# Minibinder design against a 3-isopropylmalate dehydratase small subunit

The target was the small subunit of a bacterial 3-isopropylmalate dehydratase, an enzyme of leucine biosynthesis. Its binding site combined exposed loops with helices bearing both nonpolar and charged side chains.

Target sequence: MTVIGGRVWLFGDDLNTDVIHPPAFYSLDPDKVRRGLFHGYDPDIQPNIRPGDVVVAGRNFGCGSSRETSIRAIKLNGIGAVIAVDFARIFFRNATNNGLPCLTFADADDLARLRTGQRVRVHPEEATLRTEEDETIPLTPPGEFVRRIWAAGGLLELLPRANAPRP

Starting binder, 71 residues: SPPSSSDSEEEREVRREEMRQAEYQLRAVEEWIEELEEEGDPSDAPFLEWLKDYKQDLENSREELRRLDNQ

The predicted pose of the binder on its target:
Amino acid sequence: MTVIGGRVWLFGDDLNTDVIHPPAFYSLDPDKVRRGLFHGYDPDIQPNIRPGDVVVAGRNFGCGSSRETSIRAIKLNGIGAVIAVDFARIFFRNATNNGLPCLTFADADDLARLRTGQRVRVHPEEATLRTEEDETIPLTPPGEFVRRIWAAGGLLELLPRANAPRP
Amino acid sequence: SPPSSSDSEEEREVRREEMRQAEYQLRAVEEWIEELEEEGDPSDAPFLEWLKDYKQDLENSREELRRLDNQ
């Protein structure tokens, strides 16, 4: 699995899916979906996101309604991973099944060590975040099938073919 | 009062596409669950649980989308 490198965008607790991606930006046009990322929080964030950037947040990231559009918007902007204290369970499952790595801090107090604009590298297989100051922040190791789904780019990418290898 | 009659055409188009995707994914996930249950390999139990939870997510999503269309 590829190392993710970019700048941190730091958020707080309880960032719900309408704040992450407001209904006004629901569209079949991917450019409109992309432009809506974080528009419910601060519309000036999305234009400054660059591929490889990392979202960092507190508790309950992705709470609220479980519509796929917030995950699409995150991916369309090139966000490589989301690191949080924890995730809404349905958000974590949907993000994983759509190939977006979502990791938690092994120690929730480590959230305070990060700031917006800081350059980091996320190593999903090692479950670490390394800062530009050469500090290593441990993350919770993902389970085996979660890692496989992320590496494949989504659950459907793992879908077996019709030719199962049974006898 | 419910705002269902004020839905934009674009919002309705998005919901229709979400419904099609949920139906497609449900068929794939249900087939996968069936194959794993037929094999009966105990080492698949955590992944089977993940698939069943996702199946439930998709069913709930389909029900909510149907509800929004009926408003």

Every structure and outcome here was a computed prediction, and none was measured in a lab. Each candidate added mutations to the template, meaning the best design so far, and was compared with it.

At the start, binder helix 1 ran from the target's Y26–L28 loop past R67 to L155, L158 and L159. Helix 2 lay against target R93, N97, F145, I149 and their neighbors.

## The helix 2 face and its surroundings

V29E+L68F sharply lowered predicted affinity. Binder position 29 only grazed target L155 as either residue, while F68 lost the leucine's faint contact with target R67. The binder's E18 also lost its salt bridge to R67, and its R15 came near that like charge. This suggested an electrostatic cost, though neither mutation could be singled out.

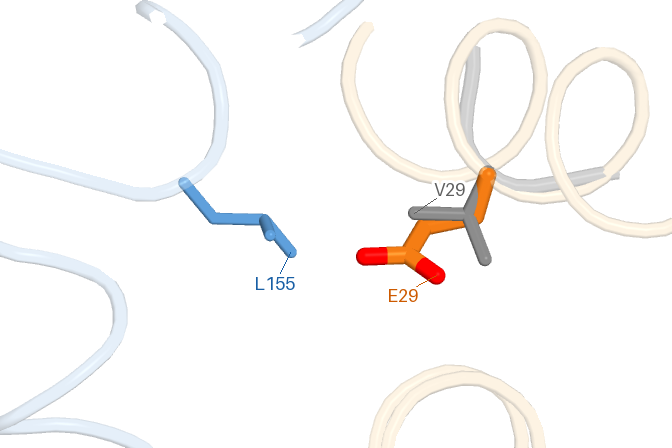
V29E beside target L155, with the old side chain in gray, the new one in orange and the target in blue. Only one of the repeated predictions is pictured each time, with dashes for its possible hydrogen bonds; only those that persist from model to model count as bonds in the text.

E13S+W50E+D57F was expected to hurt greatly. Binder W50 had contacted target F92, R93, T96, N97, F145, V146 and I149, with a hydrogen bond to N97. Glutamate, smaller and charged, touched only F145. Binder F57 traded a salt bridge with target R93 for packing on I90, R93 and N94, while position 13 stayed marginal. The binder's W32, F47 and L51 all came away from target L155.

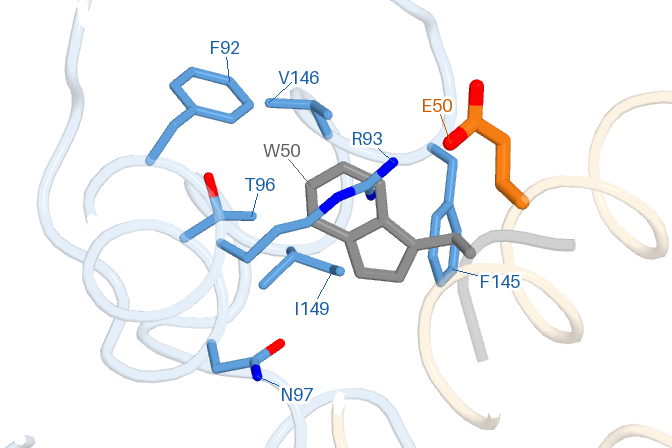
W50E among target F92, R93, T96, N97, F145, V146 and I149.

E38A+P46G left predicted binding about unchanged. Binder position 38 had no stable target contact, and position 46 only brushed target F145 before and after, so there was probably little to lose. The template was kept.

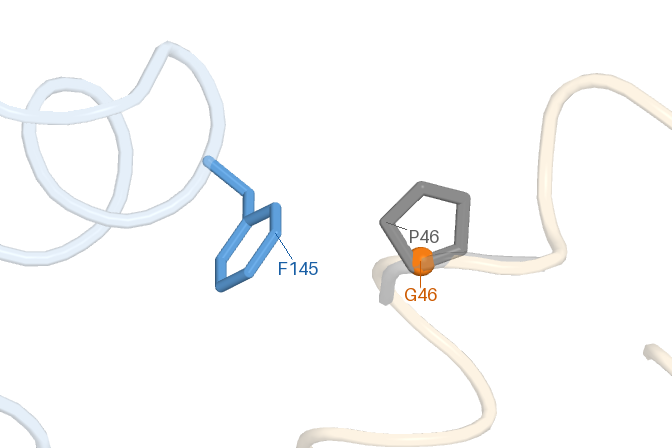
P46G near target F145.

With E11Q+D57L, predicted binding was greatly reduced. Binder Q11 gained a hydrogen bond to the backbone of target P23. Binder L57 packed against target I90 and R93 but could not replace the salt bridge, and binder Y54 lost contact with R93. As with F57, nonpolar packing seemed a poor substitute for charge pairing.

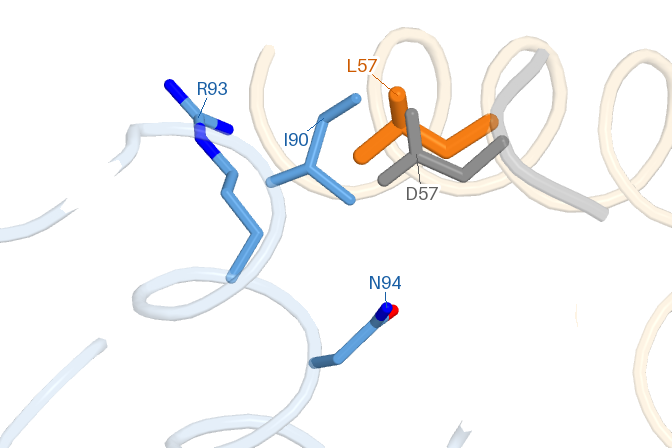
D57L with target I90, R93 and N94.

E13R+W50F was predicted to be very harmful. Binder R13 stayed at the fringe of target L28. Phenylalanine lacks tryptophan's ring NH, and here binder F50 lost the bond to target N97 and touched only I149. Binder W32 and F47 also left target L155. Poor seating in this template may have been responsible, although R13 could have contributed.

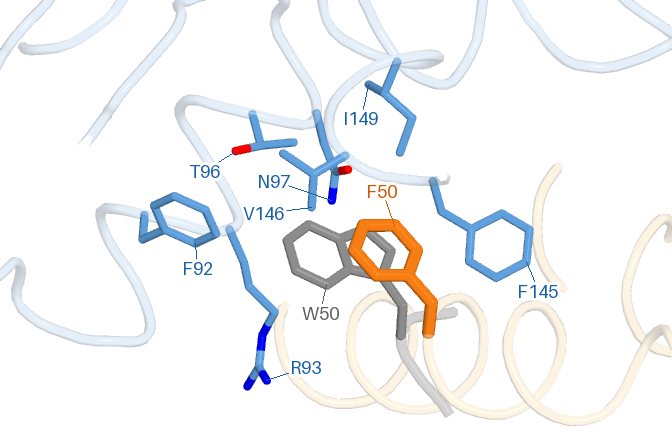
W50F among target F92, R93, T96, N97, F145, V146 and I149.

Predicted affinity held about level with E13A+W50Y+Y54T, which was not adopted. Binder Y50 packed on just target N97 and I149 but kept a hydrogen bond to N97. Binder T54 exchanged packing on target R93, N97 and L155 for another bond to N97, and A13 remained peripheral. Hydrogen bonding may have offset the smaller contact surface.

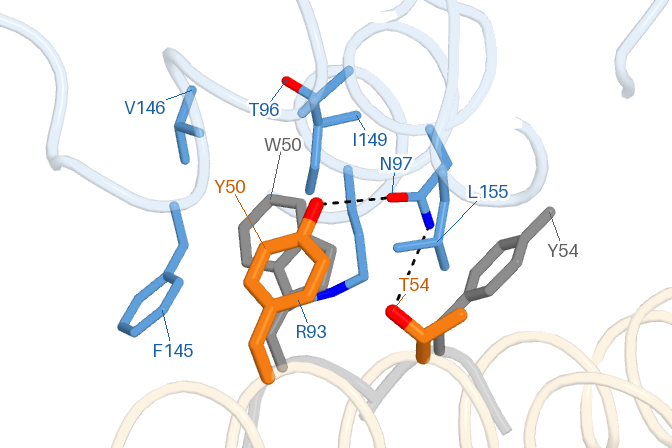
W50Y+Y54T with target R93, T96, N97, F145, V146, I149 and L155.

E13N+F47L+D53E reduced predicted binding. The longer binder E53 formed salt bridges with target R89 as well as R93, and N13 changed little. However, binder L47 kept target F145 while losing L155, and binder Y54 lost target R93. The lost packing perhaps outweighed the extra charge pair.

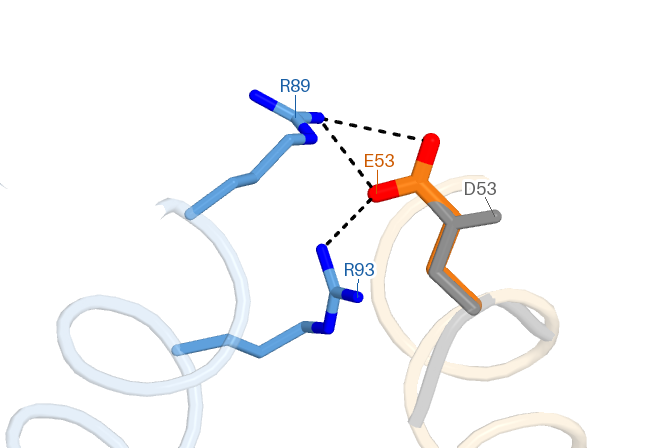
D53E with target R89 and R93.

F47H+Y54Q was expected to hurt. Binder H47, more polar than phenylalanine, likewise reached only target F145. Binder Q54 retained target R93 and hydrogen-bonded to N97, but no longer touched L155. Both positions thus gave up the same leucine, a plausible source of the decline.

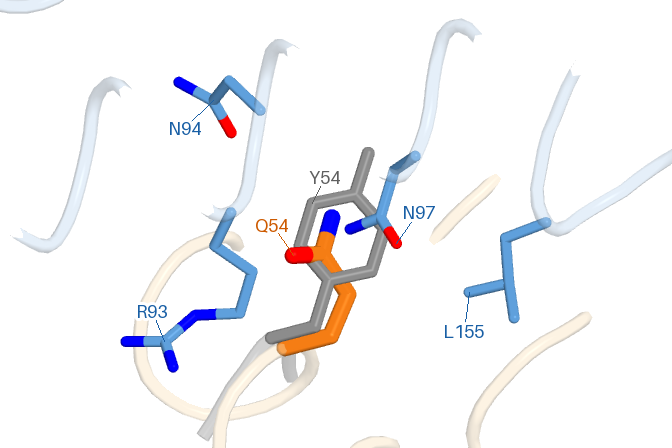
Y54Q with target R93, N94, N97 and L155.

## Along helix 1

E23T+Q25A improved predicted binding and became the template. Binder position 23 made no lasting target contact as either residue, and position 25 only skimmed target L156, so the contacts did not explain the gain. Alanine does favor helices, but that effect was not isolated.

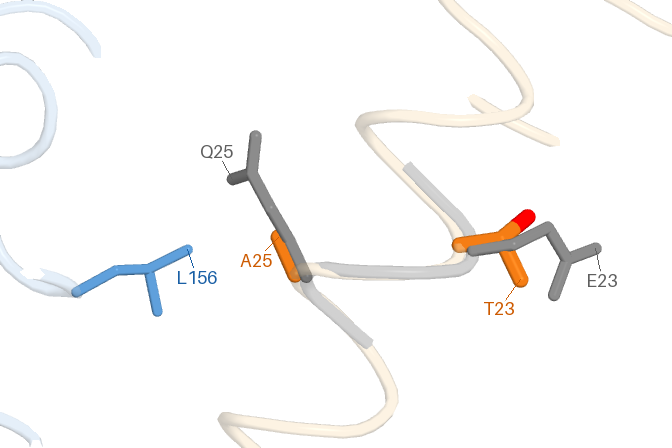
E23T+Q25A near target L156.

Predicted affinity was much lower with E13M+E18D+W32I. Binder M13 packed on target L28, which the glutamate had hardly reached. The shorter binder D18 left target R67 and paired with R72 instead. Binder I32 kept target L159 but lost L155 and L158. Either loss could have mattered, and this candidate could not separate them.

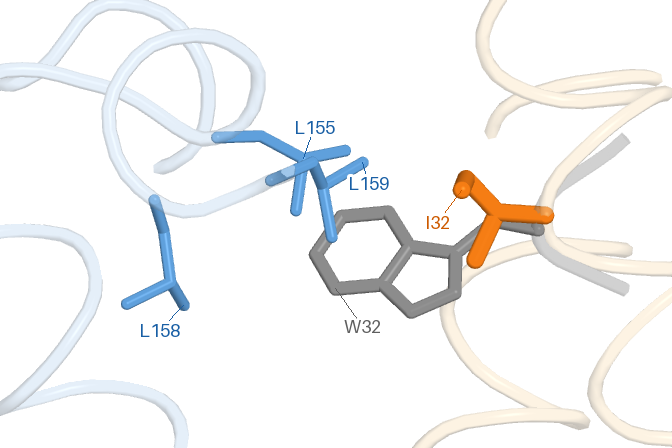
W32I with target L155, L158 and L159.

E11H+V14L+Y54T was predicted to be helpful, and all three mutations joined the template. Binder E11 had scarcely reached target P23, whereas H11 hydrogen-bonded to its backbone and packed on both P23 and Y26. Binder L14 kept target Y26 but gave up S27 and L28. Binder T54 again swapped packing for a bond to target N97. Histidine's ring and donor NH seemed well suited to the loop, though the credit belonged to the set.

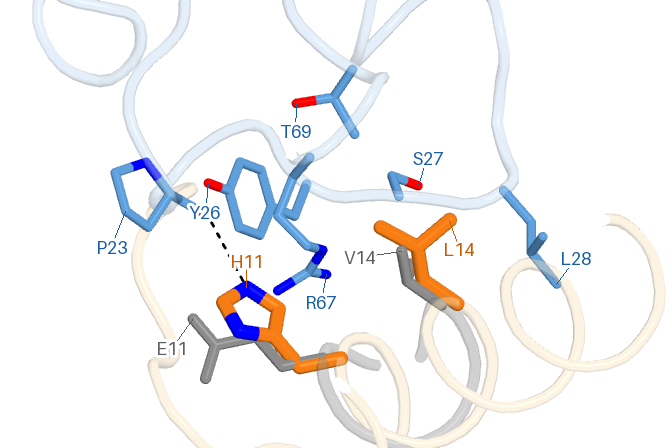
E11H+V14L with target P23, Y26, S27, L28, R67 and T69.

E13A+R16A+R27P made no clear difference to predicted binding, and the template stayed. Binder positions 16 and 27 had no persistent target contacts, and position 13 still only grazed target L28. Proline usually disrupts helices, but the contacts did not show why it was tolerated here.

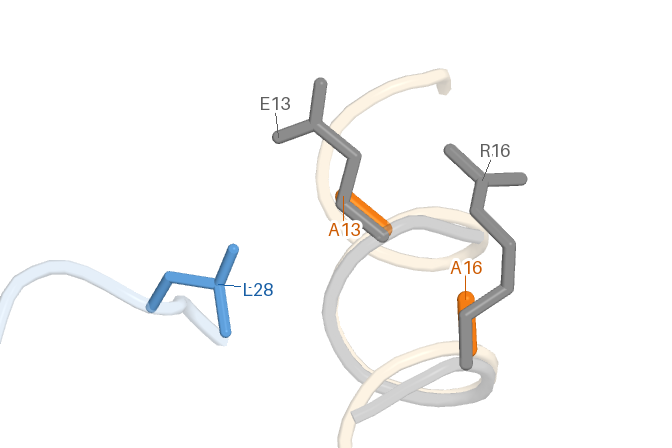
E13A+R16A near target L28.

## The leucine patch and the N97 surface

P3F+W32T+R62K was predicted to be harmless, without displacing the template. Binder positions 3 and 62 stayed out of steady contact. Of the target's three leucines, binder T32 kept only L159, while binder A25 gained packing on target L156. Because I32 had lost the same contacts, this cast suspicion on E18D in that earlier candidate, although the templates differed.

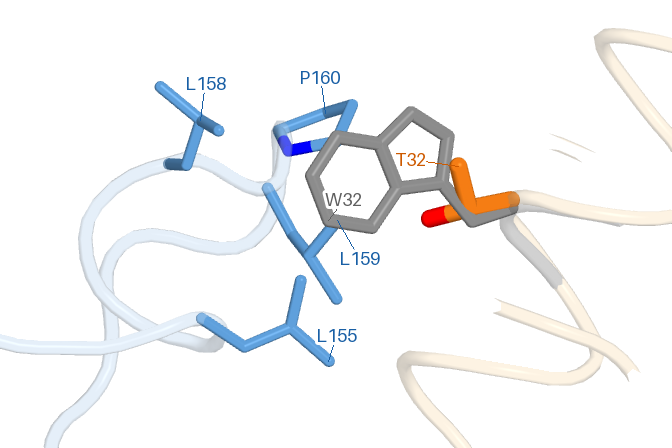
W32T with target L155, L158, L159 and P160.

W32A+E35R also left predicted affinity about the same and was set aside. Even alanine at binder position 32 touched target L159, and binder A25 again met target L156. Binder position 35 made no regular contact either way. This template apparently did not need the large ring at 32.

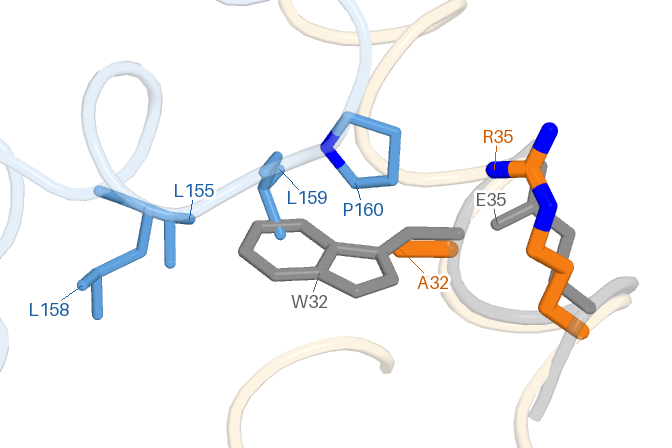
W32A+E35R with target L155, L158, L159 and P160.

For P3F+W32E+W50F, predicted binding was essentially unchanged, so the template was retained. Binder F3 stayed off the target, E32 kept only target L159, and binder E35 gained a salt bridge to target R161. Binder F50 lost the hydrogen bond but this time packed against target R93, T96, N97, F145 and I149. Phenylalanine's fit thus seemed to depend on context, perhaps including binder T54, which offered its own bond to N97.

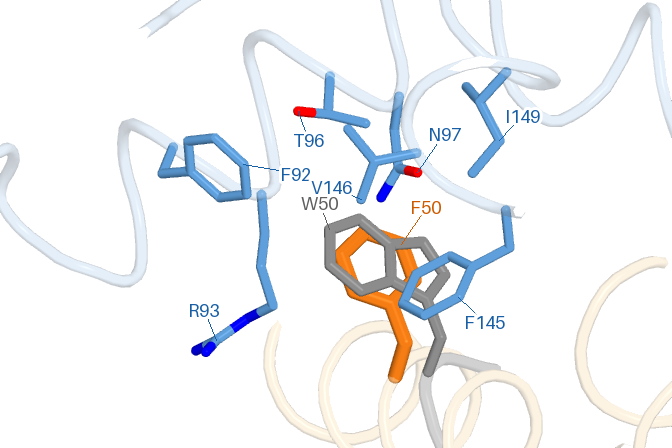
W50F with target F92, R93, T96, N97, F145, V146 and I149.

S4D+H11K+T54I was expected to hurt severely. Binder position 4 stayed clear of the target. Binder K11 lost histidine's hold on target P23 and Y26, and neighboring E10 lost its salt bridge to target K32. Binder I54, lacking a hydroxyl, packed on target R93 and N97 without the hydrogen bond. Polar contacts were lost on both helices, so neither site could be blamed alone.

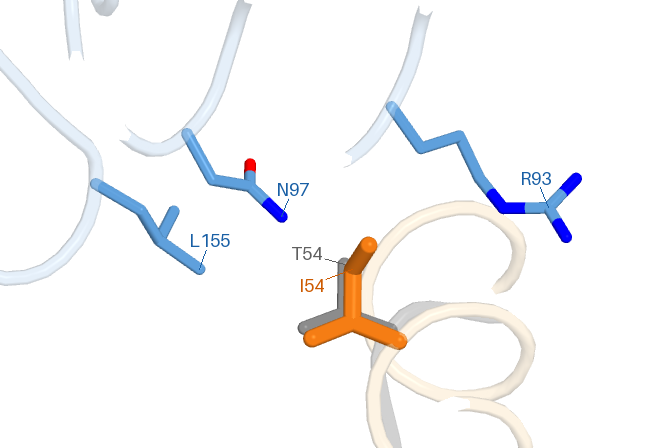
T54I with target R93, N97 and L155.

## The resulting interface

The best design carried E11H+V14L+E23T+Q25A+Y54T. Its predicted affinity was higher than the starting binder's, and its interface was modelled with confidence.

Final sequence: SPPSSSDSEEHRELRREEMRQATYALRAVEEWIEELEEEGDPSDAPFLEWLKDTKQDLENSREELRRLDNQ

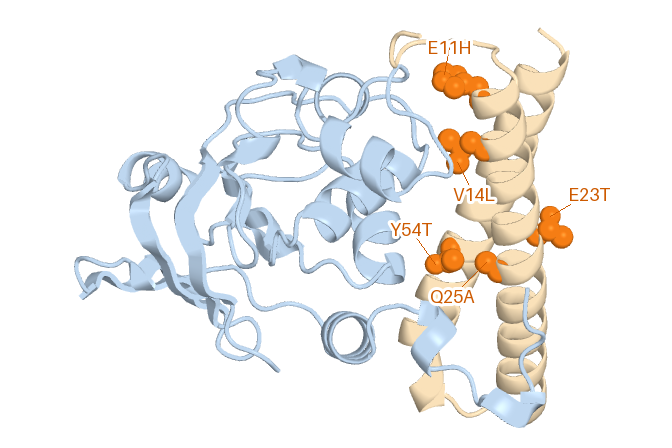
The whole complex, with the target in pale blue, the binder in pale orange and side chains that differ from the start as orange spheres.

On helix 2, the predictions favored an aromatic residue at binder position 50, with tryptophan covering the most surface around target N97 and I149. They also favored F47 spanning target F145 and L155, a hydroxyl-bearing T54 bonded to target N97, and acidic D53 and D57 paired with target R93.

On helix 1, they favored H11 and L14 at the target's P23–Y26 loop, glutamates at 10 and 18 facing target K32 and R67, and the T23 and A25 pair. Binder Y24 also packed on target L156 and P165, while position 32 tolerated small or polar residues in the last template.

Since mutations always came in groups, the cautions were inferences. The predictions argued against a charge at binder position 50, nonpolar residues at 57, leucine or histidine at 47, shortening E18, and giving up the hydrogen bonds at 11 and 54 together.